# Designing a minibinder for the Protein NO VEIN C-terminal domain-containing protein

The target is the Protein NO VEIN C-terminal domain-containing protein from Eubacteriales.

Target sequence: MINENQVVDYVCKYLEDNNYTVDEHRNTNEKGYDIVAFNENGKKLIIEAKGGTSSKPGTNRYGKDFNQKQVKTHVSVAIYAVGKVINFDPDCEVGIALPENDEHVRAMKKIQKVIDLLAIKVYWVSSNGEVTVE

Starting binder: SSEERKREMAEMLAELKELVAEGASAEEVFAIYEELLKEIMSSGDDEDTLKFLSAAHDVLVEYLLMLAERKRQ

In silico complex, binder last:
């Protein structure tokens, strides 16, 4: 199972391979943006990333499948964060990055209308680090 | 206490629903949603907390759809 730090790292690598410049000076201590990037034209992209139970080995949920509350929390936090960006910075592109597993895919499909209408990019990250953008 | 926190979450959820139904500003809606989500995330995994999370999620999704429709007009 992929943790959030890995999700962030894989998506940043994907963005750099696709002509984005990733802002490496970001501070996430206050639950700020996980990924800030700019395309070739300077268009800003903000991505909220969620990952596995913990990046710290030894927790009860390290390496375990996601439960219902965890998945719903991930989606709720992510859509709230990008909703704020869209509202306060409407020229910014927004994305959500999640582990590609059945639980997260199903939860995101339930809100597909929001994703489509707000033009939110979804970055699916496989356990081996492959990134698919929808 | 656990019961007091659940009462507070219920009150915040009720206010969130009213604000969304009234078409309140994003600032007002997001402020209540953020506080409610913080309480939910700091709570345990019991059935009542999951119900609050699900309800808050549905209301936020409804609000974001309303915002999207307003921007298209």
């Amino acid at each position: 199972m992929i943790n959030e730090n890995q999700v962030v790292d894989y998506v940043c690598k994907y963005l750099e391979d696709n002509n984005y410049t990733v802002d490496e000076h970001r501070n996430t201590n206050e639950k700020g943006y996980d990924i800030v990037a700019f395309n070739e034209n300077g268009k800003k992209l903000i991505i909220e990333a969620k990952g596995g139970t913990s990046s710290k080995p030894g927790t009860n949920r390290y390496g375990k499948d996601f439960n219902q509350k965890q998945v719903k929390t991930h989606v709720s936090v992510a859509i709230y964060a990008v909703g704020k960006v869209i509202n306060f910075d409407p020229d910014c592109e927004v994305g959500i990055a999640l582990p590609e597993n059945d639980e997260h895919v199903r939860a995101m499909k339930k809100i597909q209308k929001v994703i489509d209408l707000l033009a939110i990019k979804v970055y699916w990250v496989s356990s081996n680090g492959e990134v698919t953008v929808e | 206490s656990s019961e007091e926190r659940k009462r507070e979450m219920a009150e915040m959820l009720a206010e969130l629903k009213e604000l969304v139904a009234e078409g309140a500003s994003a600032e007002e809606v997001f402020a209540i949603y953020e506080e409610l989500l913080k309480e939910i995330m700091s709570s345990g995994d019991d059935e009542d907390t999951l119900k609050f999370l699900s309800a808050a999620h549905d209301v936020l999704v409804e609000y974001l759809l309303m915002l999207a429709e307003r921007k298209r007009q």

Every structure here, and every gain, loss or tie, is a computational estimate rather than a measurement.

## L50->N

Binder L50, in helix 3, rests against target K69. What happens when polar asparagine replaces it?

Prediction: The mutation is predicted to be harmless, and the starting design remains the running best. N50 only grazes K69, and binder D45 loses its salt bridge to that lysine. Neither contact seems essential.

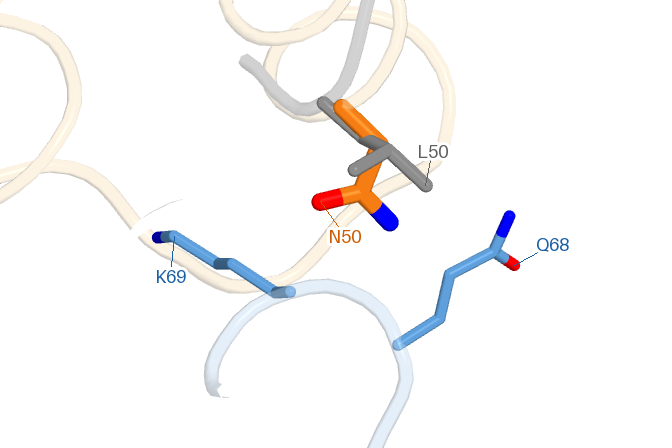
Binder L50->N near target Q68 and K69, with the old side chain gray, the new one orange and target residues blue. Here and below, any dashes link polar atoms that lie close in one sampled model; some don't hold up in repeat predictions, and the text doesn't count them.

## L36->A and H57->A

Binder L36, in helix 2, has no lasting target contact. Binder H57, in helix 3, lies against target K72 and hydrogen-bonds to S76. How does the design fare with alanine at both?

Prediction: The pair is expected to hurt badly and is dropped. No reliable bound structure emerges. Alanine cannot make the histidine's hydrogen bond, but trimming L36 might also weaken the binder's fold.

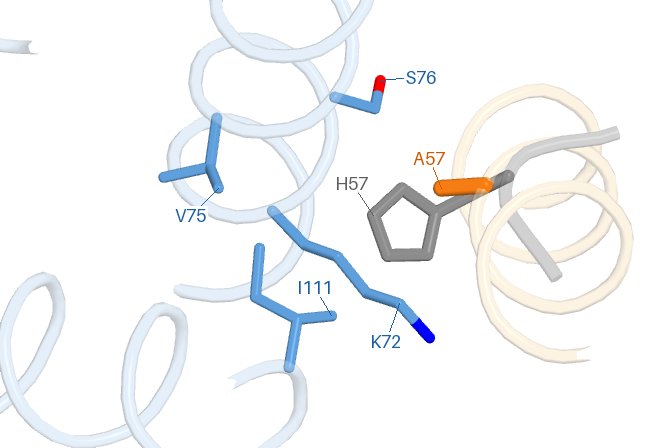
Binder H57->A with target K72, V75, S76 and I111.

## F30->L and L64->M

Binder F30, in helix 2, covers target Y80, G83, K84 and N87, while binder L64, in helix 3, meets target I79 and V114. What comes of exchanging them for other hydrophobic residues?

Prediction: This variant is computed to be unfavorable and is not kept. Its placement on the target is uncertain. Leucine may cover less than the ring, or flexible methionine may fit less snugly.

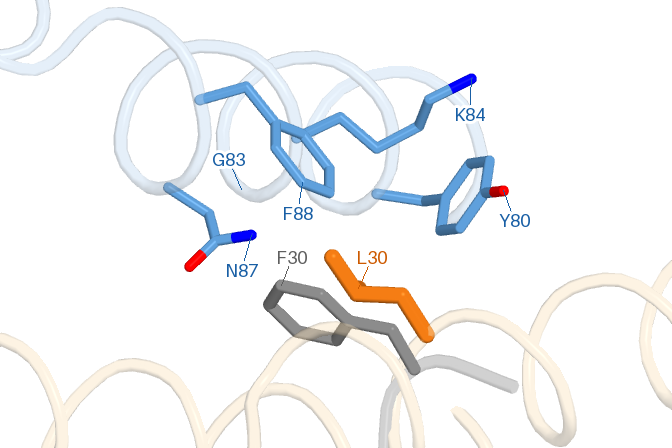
Binder F30->L with target Y80, G83, K84, N87 and F88.

## E35->K and T49->V

Binder E35, in helix 2, makes no consistent target contact, and binder T49, in helix 3, just brushes target K69. What do a charge reversal and the removal of a hydroxyl do?

Prediction: Together they are expected to make little difference, so the running best stands. K35 and V49 are as uninvolved as their predecessors, which probably explains the tolerance.

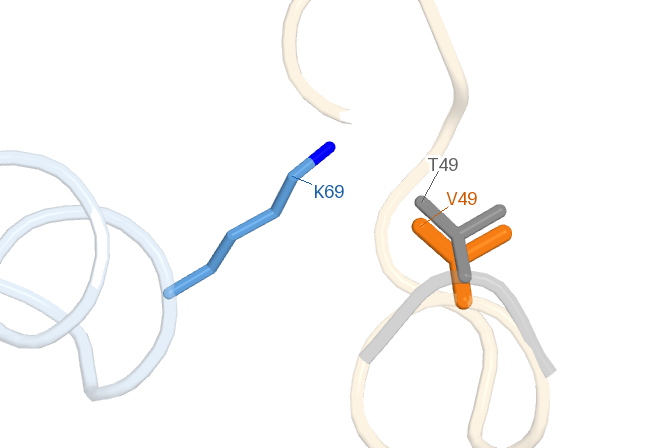
Binder T49->V beside target K69.

## Y33->H

Binder Y33, in helix 2, leans on target Y80. How does a smaller, more polar ring compare?

Prediction: Histidine is predicted to be very harmful and is rejected. The complex cannot be modelled with confidence. The surface around Y80 may need a larger, more hydrophobic partner.

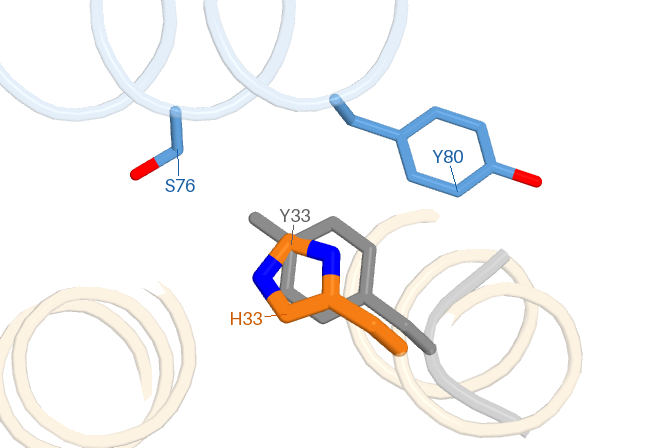
Binder Y33->H with target S76 and Y80.

## Y33->F and K71->R

This variant removes the hydroxyl from binder Y33, which contacts target Y80. It also puts arginine at binder K71, a helix 3 residue hydrogen-bonded to the backbone of target I86. What is the combined effect?

Prediction: The pair is computed to be favorable and becomes the running best. F33 still meets Y80, and R71 keeps the hydrogen bond while also lying against I86. Binder L64 gains target L118, though binder V61 loses target I111. Arginine's broad, flat tip may add useful packing, but either mutation could be responsible.

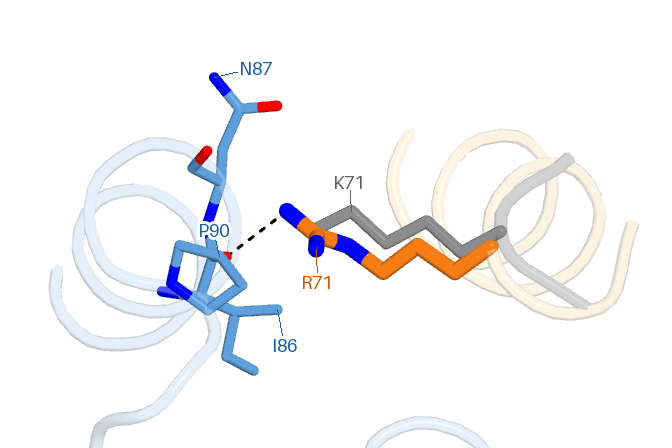
Binder K71->R with target I86, N87 and P90.

## L37->F and T49->L

Binder L37, in helix 2, sits against target V77, and binder T49 skims target K69. What follows from enlarging both?

Prediction: The variant is expected to hurt severely and is discarded. It has no dependable position on the target. Crowding by F37 is plausible, since position 49 is peripheral and accepts valine, but L49 cannot be ruled out.

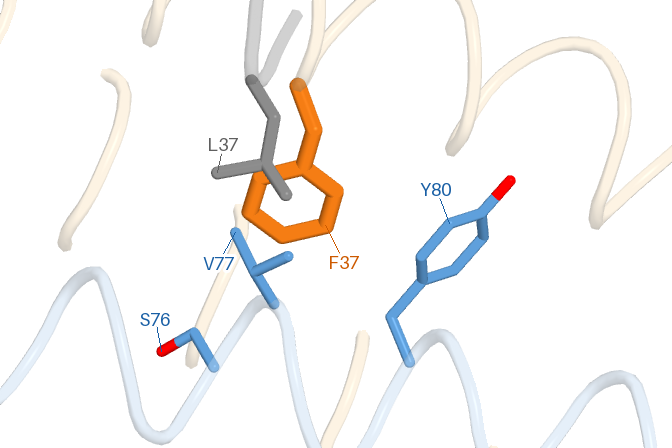
Binder L37->F with target S76, V77 and Y80.

## L67->A and R71->T

In helix 3, binder L67 hardly reaches target N87, while binder R71 contacts target I86 and hydrogen-bonds to its backbone. How do shorter side chains do here?

Prediction: They are computed to be strongly unfavorable and are left behind. The binder's placement becomes unreliable. Threonine is probably too short to reach I86, and alanine may remove support beside it.

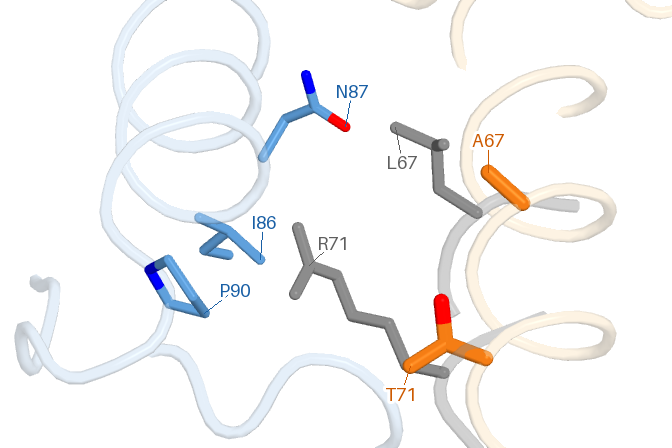
Binder R71->T and L67->A, laid onto the earlier design's pose, with target I86, N87 and P90.

## E27->D

Binder E27, in helix 2, touches target F88. What if it keeps its charge but loses a methylene?

Prediction: The change is predicted to be harmless, though it is not adopted. D27 still touches F88, and binder V61 regains target I111. Length seems to matter little at this edge.

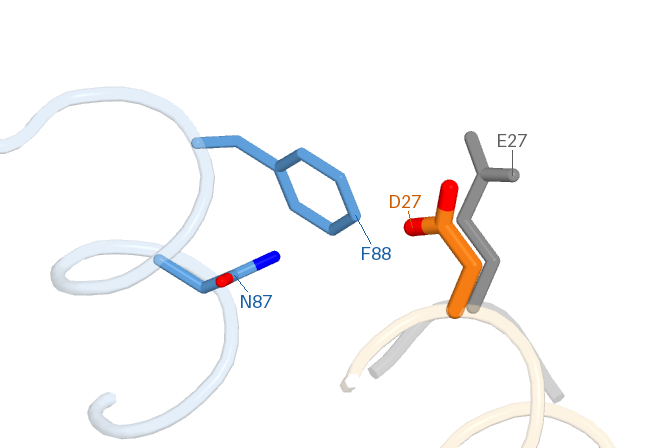
Binder E27->D with target N87 and F88.

## D45->W

Binder D45, in the loop between helices 2 and 3, nestles against target K69 and forms a salt bridge with it. How does tryptophan compare?

Prediction: Tryptophan is expected to hurt greatly, so D45 stays. No trustworthy complex is found. Because L50->N loses the same salt bridge without penalty, the likelier cause is a bulky ring disturbing the loop, where binder I40, S43 and G44 offer backbone hydrogen bonds to K69.

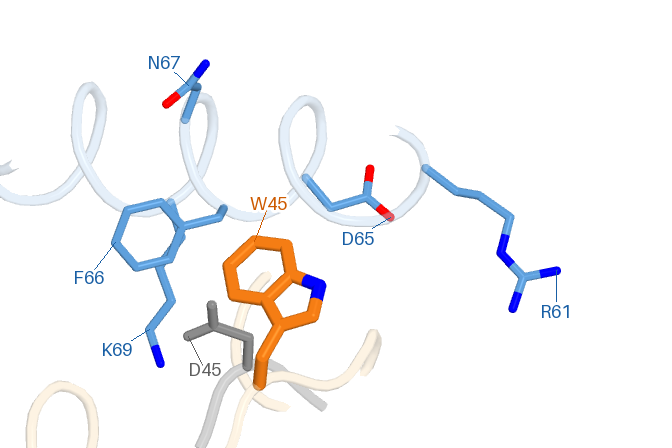
Binder D45->W with target R61, D65, F66, N67 and K69.

## L53->W

Binder L53, in helix 3, lies along target K69 and K72. What does a much larger hydrophobic side chain do?

Prediction: The mutation is computed to be highly unfavorable and is dropped. The bound arrangement is left unresolved. Leucine suits the hydrocarbon stems of lysines, whereas tryptophan may be too wide for the space.

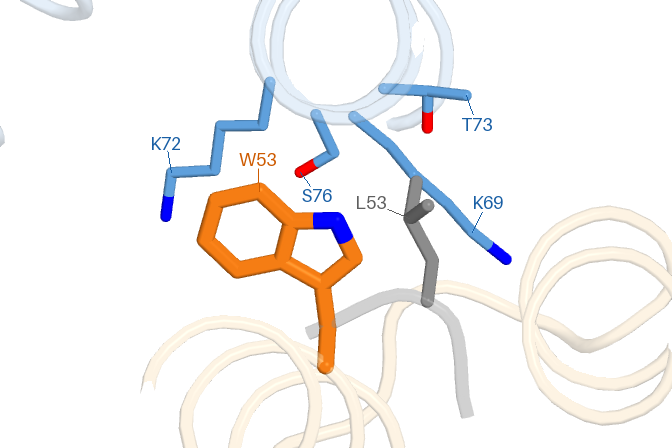
Binder L53->W with target K69, K72, T73 and S76.

## F30->M and L64->Y

In the running best, binder F30 contacts target Y80, G83, K84 and F88, and binder L64 contacts target I79, V114 and L118. What happens if position 30 gives up a ring and position 64 gains one?

Prediction: This pair is predicted to be very harmful and is not kept. The model settles on no clear complex. Methionine lacks phenylalanine's flat face, and tyrosine brings bulk and a hydroxyl to a hydrophobic patch. Either could explain the loss.

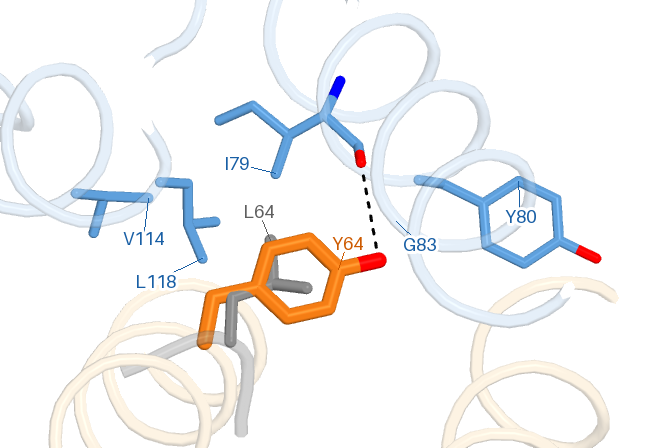
Binder L64->Y with target I79, Y80, G83, V114 and L118.

## H57->D

Binder H57 rests on target K72 and hydrogen-bonds to S76. How does an acid fare near that lysine?

Prediction: Aspartate is expected to hurt badly, and histidine stays. No convincing bound structure results. Any attraction to K72 apparently fails to offset losing the ring and partly burying a charge.

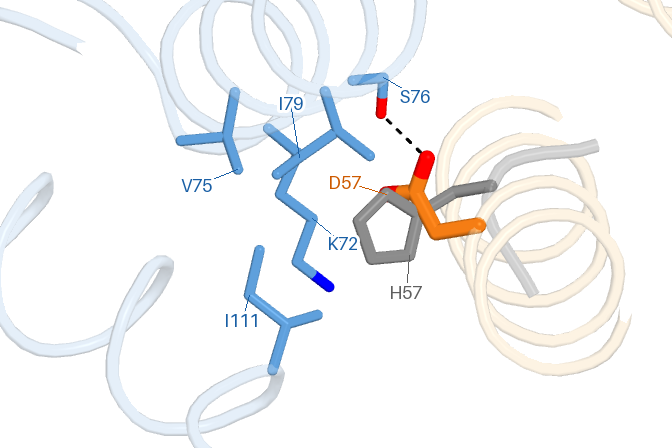
Binder H57->D with target K72, V75, S76, I79 and I111.

## L67->F

Binder L67 makes only glancing contact with target N87. What does an aromatic ring do here?

Prediction: Phenylalanine is computed to be strongly favorable, giving a new running best. F67 settles against target I86, N87 and L118. Binder E27 also gains a hydrogen bond to N87, and binder V61 recovers target I111. The ring probably fills a largely hydrophobic space that leucine leaves open.

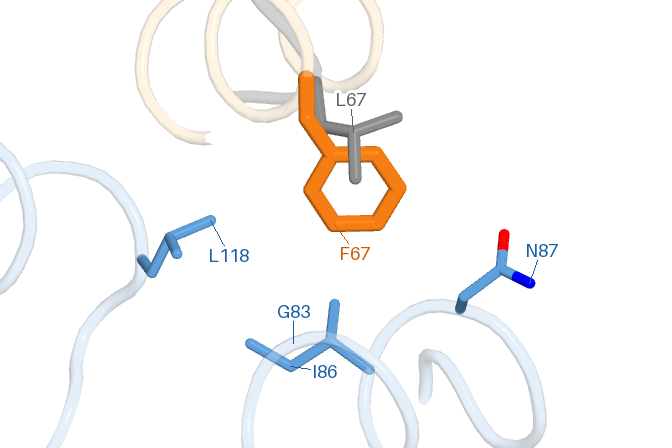
Binder L67->F with target G83, I86, N87 and L118.

## F33->M and H57->K

Binder F33 contacts target Y80, and binder H57 engages target K72 and S76. What if flexible chains replace both rings?

Prediction: The variant is predicted to be severely harmful and is rejected. Its position on the target is unclear. K57 may repel K72, and M33 may cover Y80 poorly, but their effects cannot be separated.

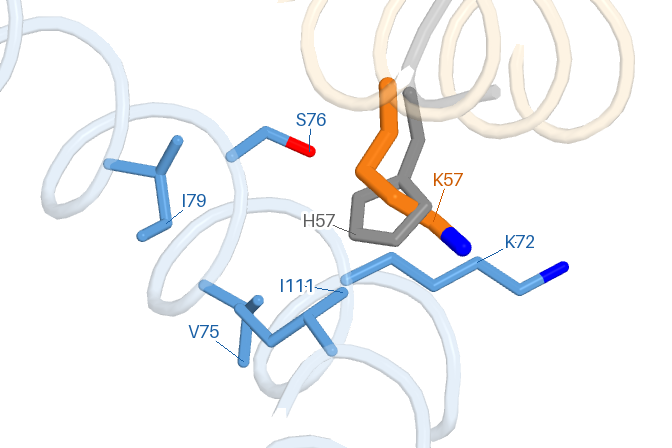
Binder H57->K with target K72, V75, S76, I79 and I111.

## H57->Q

Binder H57 combines packing against target K72 with a hydrogen bond to S76. How does glutamine, uncharged and also able to hydrogen-bond, compare?

Prediction: It is expected to hurt greatly, so H57 is retained. Q57 keeps the bond to S76 but loses K72. Binder E27, L60 and L64 also lose their contacts with target N87, I79 and L118, respectively. The hydrogen bond alone seems insufficient, and every replacement tried is consistent with a need for histidine's ring.

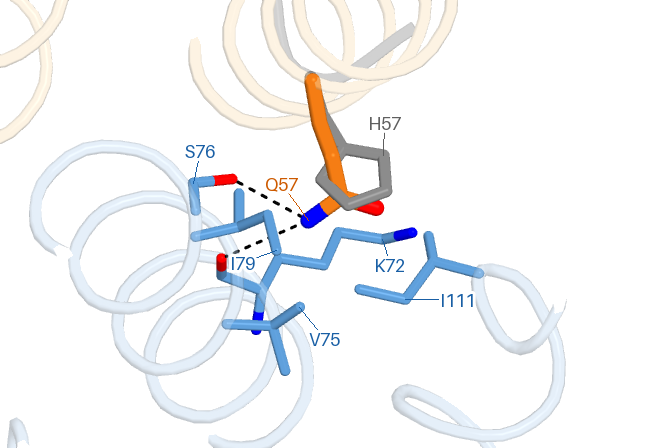
Binder H57->Q with target K72, V75, S76, I79 and I111.

## E34->K

Binder E34, in helix 2, lies against target Y80 and hydrogen-bonds to it. What does reversing its charge do?

Prediction: The reversal is computed to be neutral, and the running best keeps E34. K34 loses the hydrogen bond but still lies against Y80, suggesting that the side chain's stem matters more than its tip.

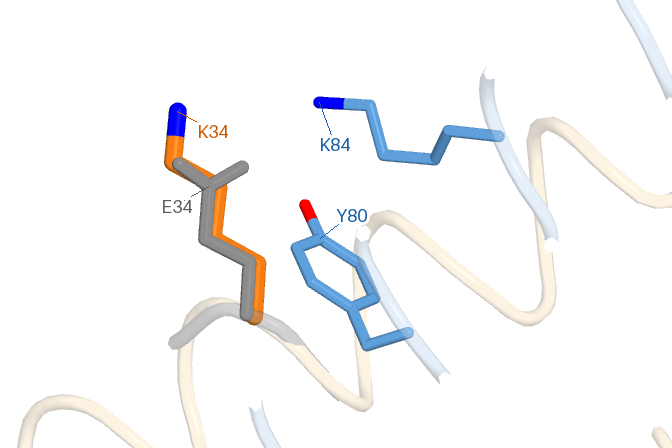
Binder E34->K with target Y80 and K84.

## E27->D with F67 present

Binder E27 now hydrogen-bonds to target N87. How does the shorter acid fare in this setting?

Prediction: Aspartate is predicted to be harmless but brings no gain, so E27 remains. D27 makes the same hydrogen bond, so either carboxylate appears able to reach.

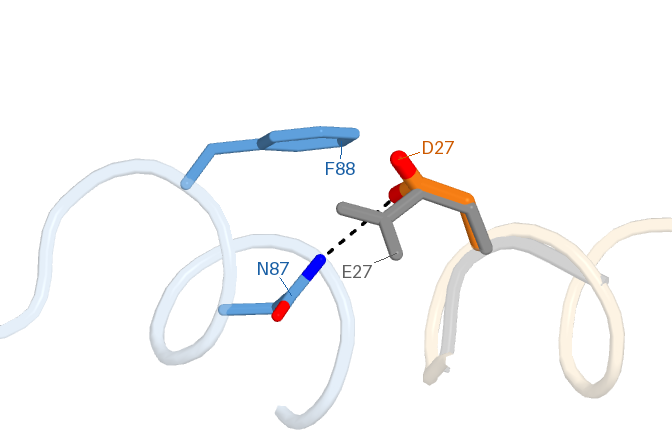
Binder E27->D beside target N87 and F88.

## L60->F

Binder L60, in helix 3, contacts target S76, I79 and Y80. What happens with phenylalanine in its place?

Prediction: The mutation is expected to help and joins the running best. F60 keeps I79 and Y80, while the S76 contact passes to binder F33. The larger ring may pack more closely among these neighbors, although the contacts alone do not explain the gain.

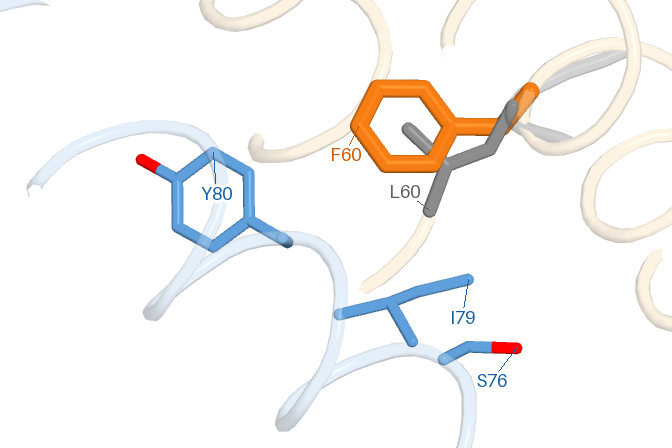
Binder L60->F with target S76, I79 and Y80.

## What the predictions favor

The best design carries Y33->F, L60->F, L67->F and K71->R. It is computed to be far more favorable than the start, with a confidently modelled interface.

Final binder: SSEERKREMAEMLAELKELVAEGASAEEVFAIFEELLKEIMSSGDDEDTLKFLSAAHDVFVEYLLMFAERRRQ

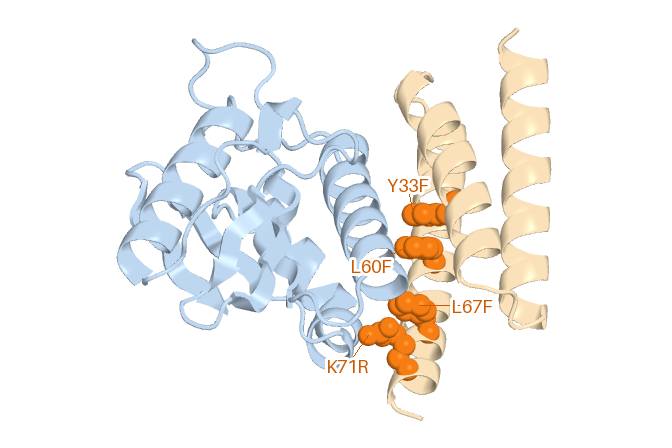
The final complex, with the target pale blue, the binder pale orange and side chains that differ from the start as orange spheres.

The predictions favor hydrophobic rings around target Y80, supplied by binder F30, F33 and F60, and another at binder 67 against target I86, N87 and L118. Binder V61, L64, L65 and A68 cover the hydrophobic patch around target I111, V114 and L118, while R71 reaches the backbone of target I86. The support for F30, F33, L64 and R71 comes partly or wholly from paired mutations.

Toward the other end, the models favor histidine at binder 57, packing against target K72 while hydrogen-bonding to S76. They also favor leucine at binder 53 and a small residue such as aspartate at 45, in the loop that holds target K69. Binder positions 27, 34, 35, 49 and 50 tolerate some change.

The predictions argue against tryptophan at binder 45 or 53, histidine at 33 and replacing H57. Less certainly, they discourage rings at 37 or 64 and shortening 67 and 71 together. Extra bulk appears useful only where the target leaves room for it.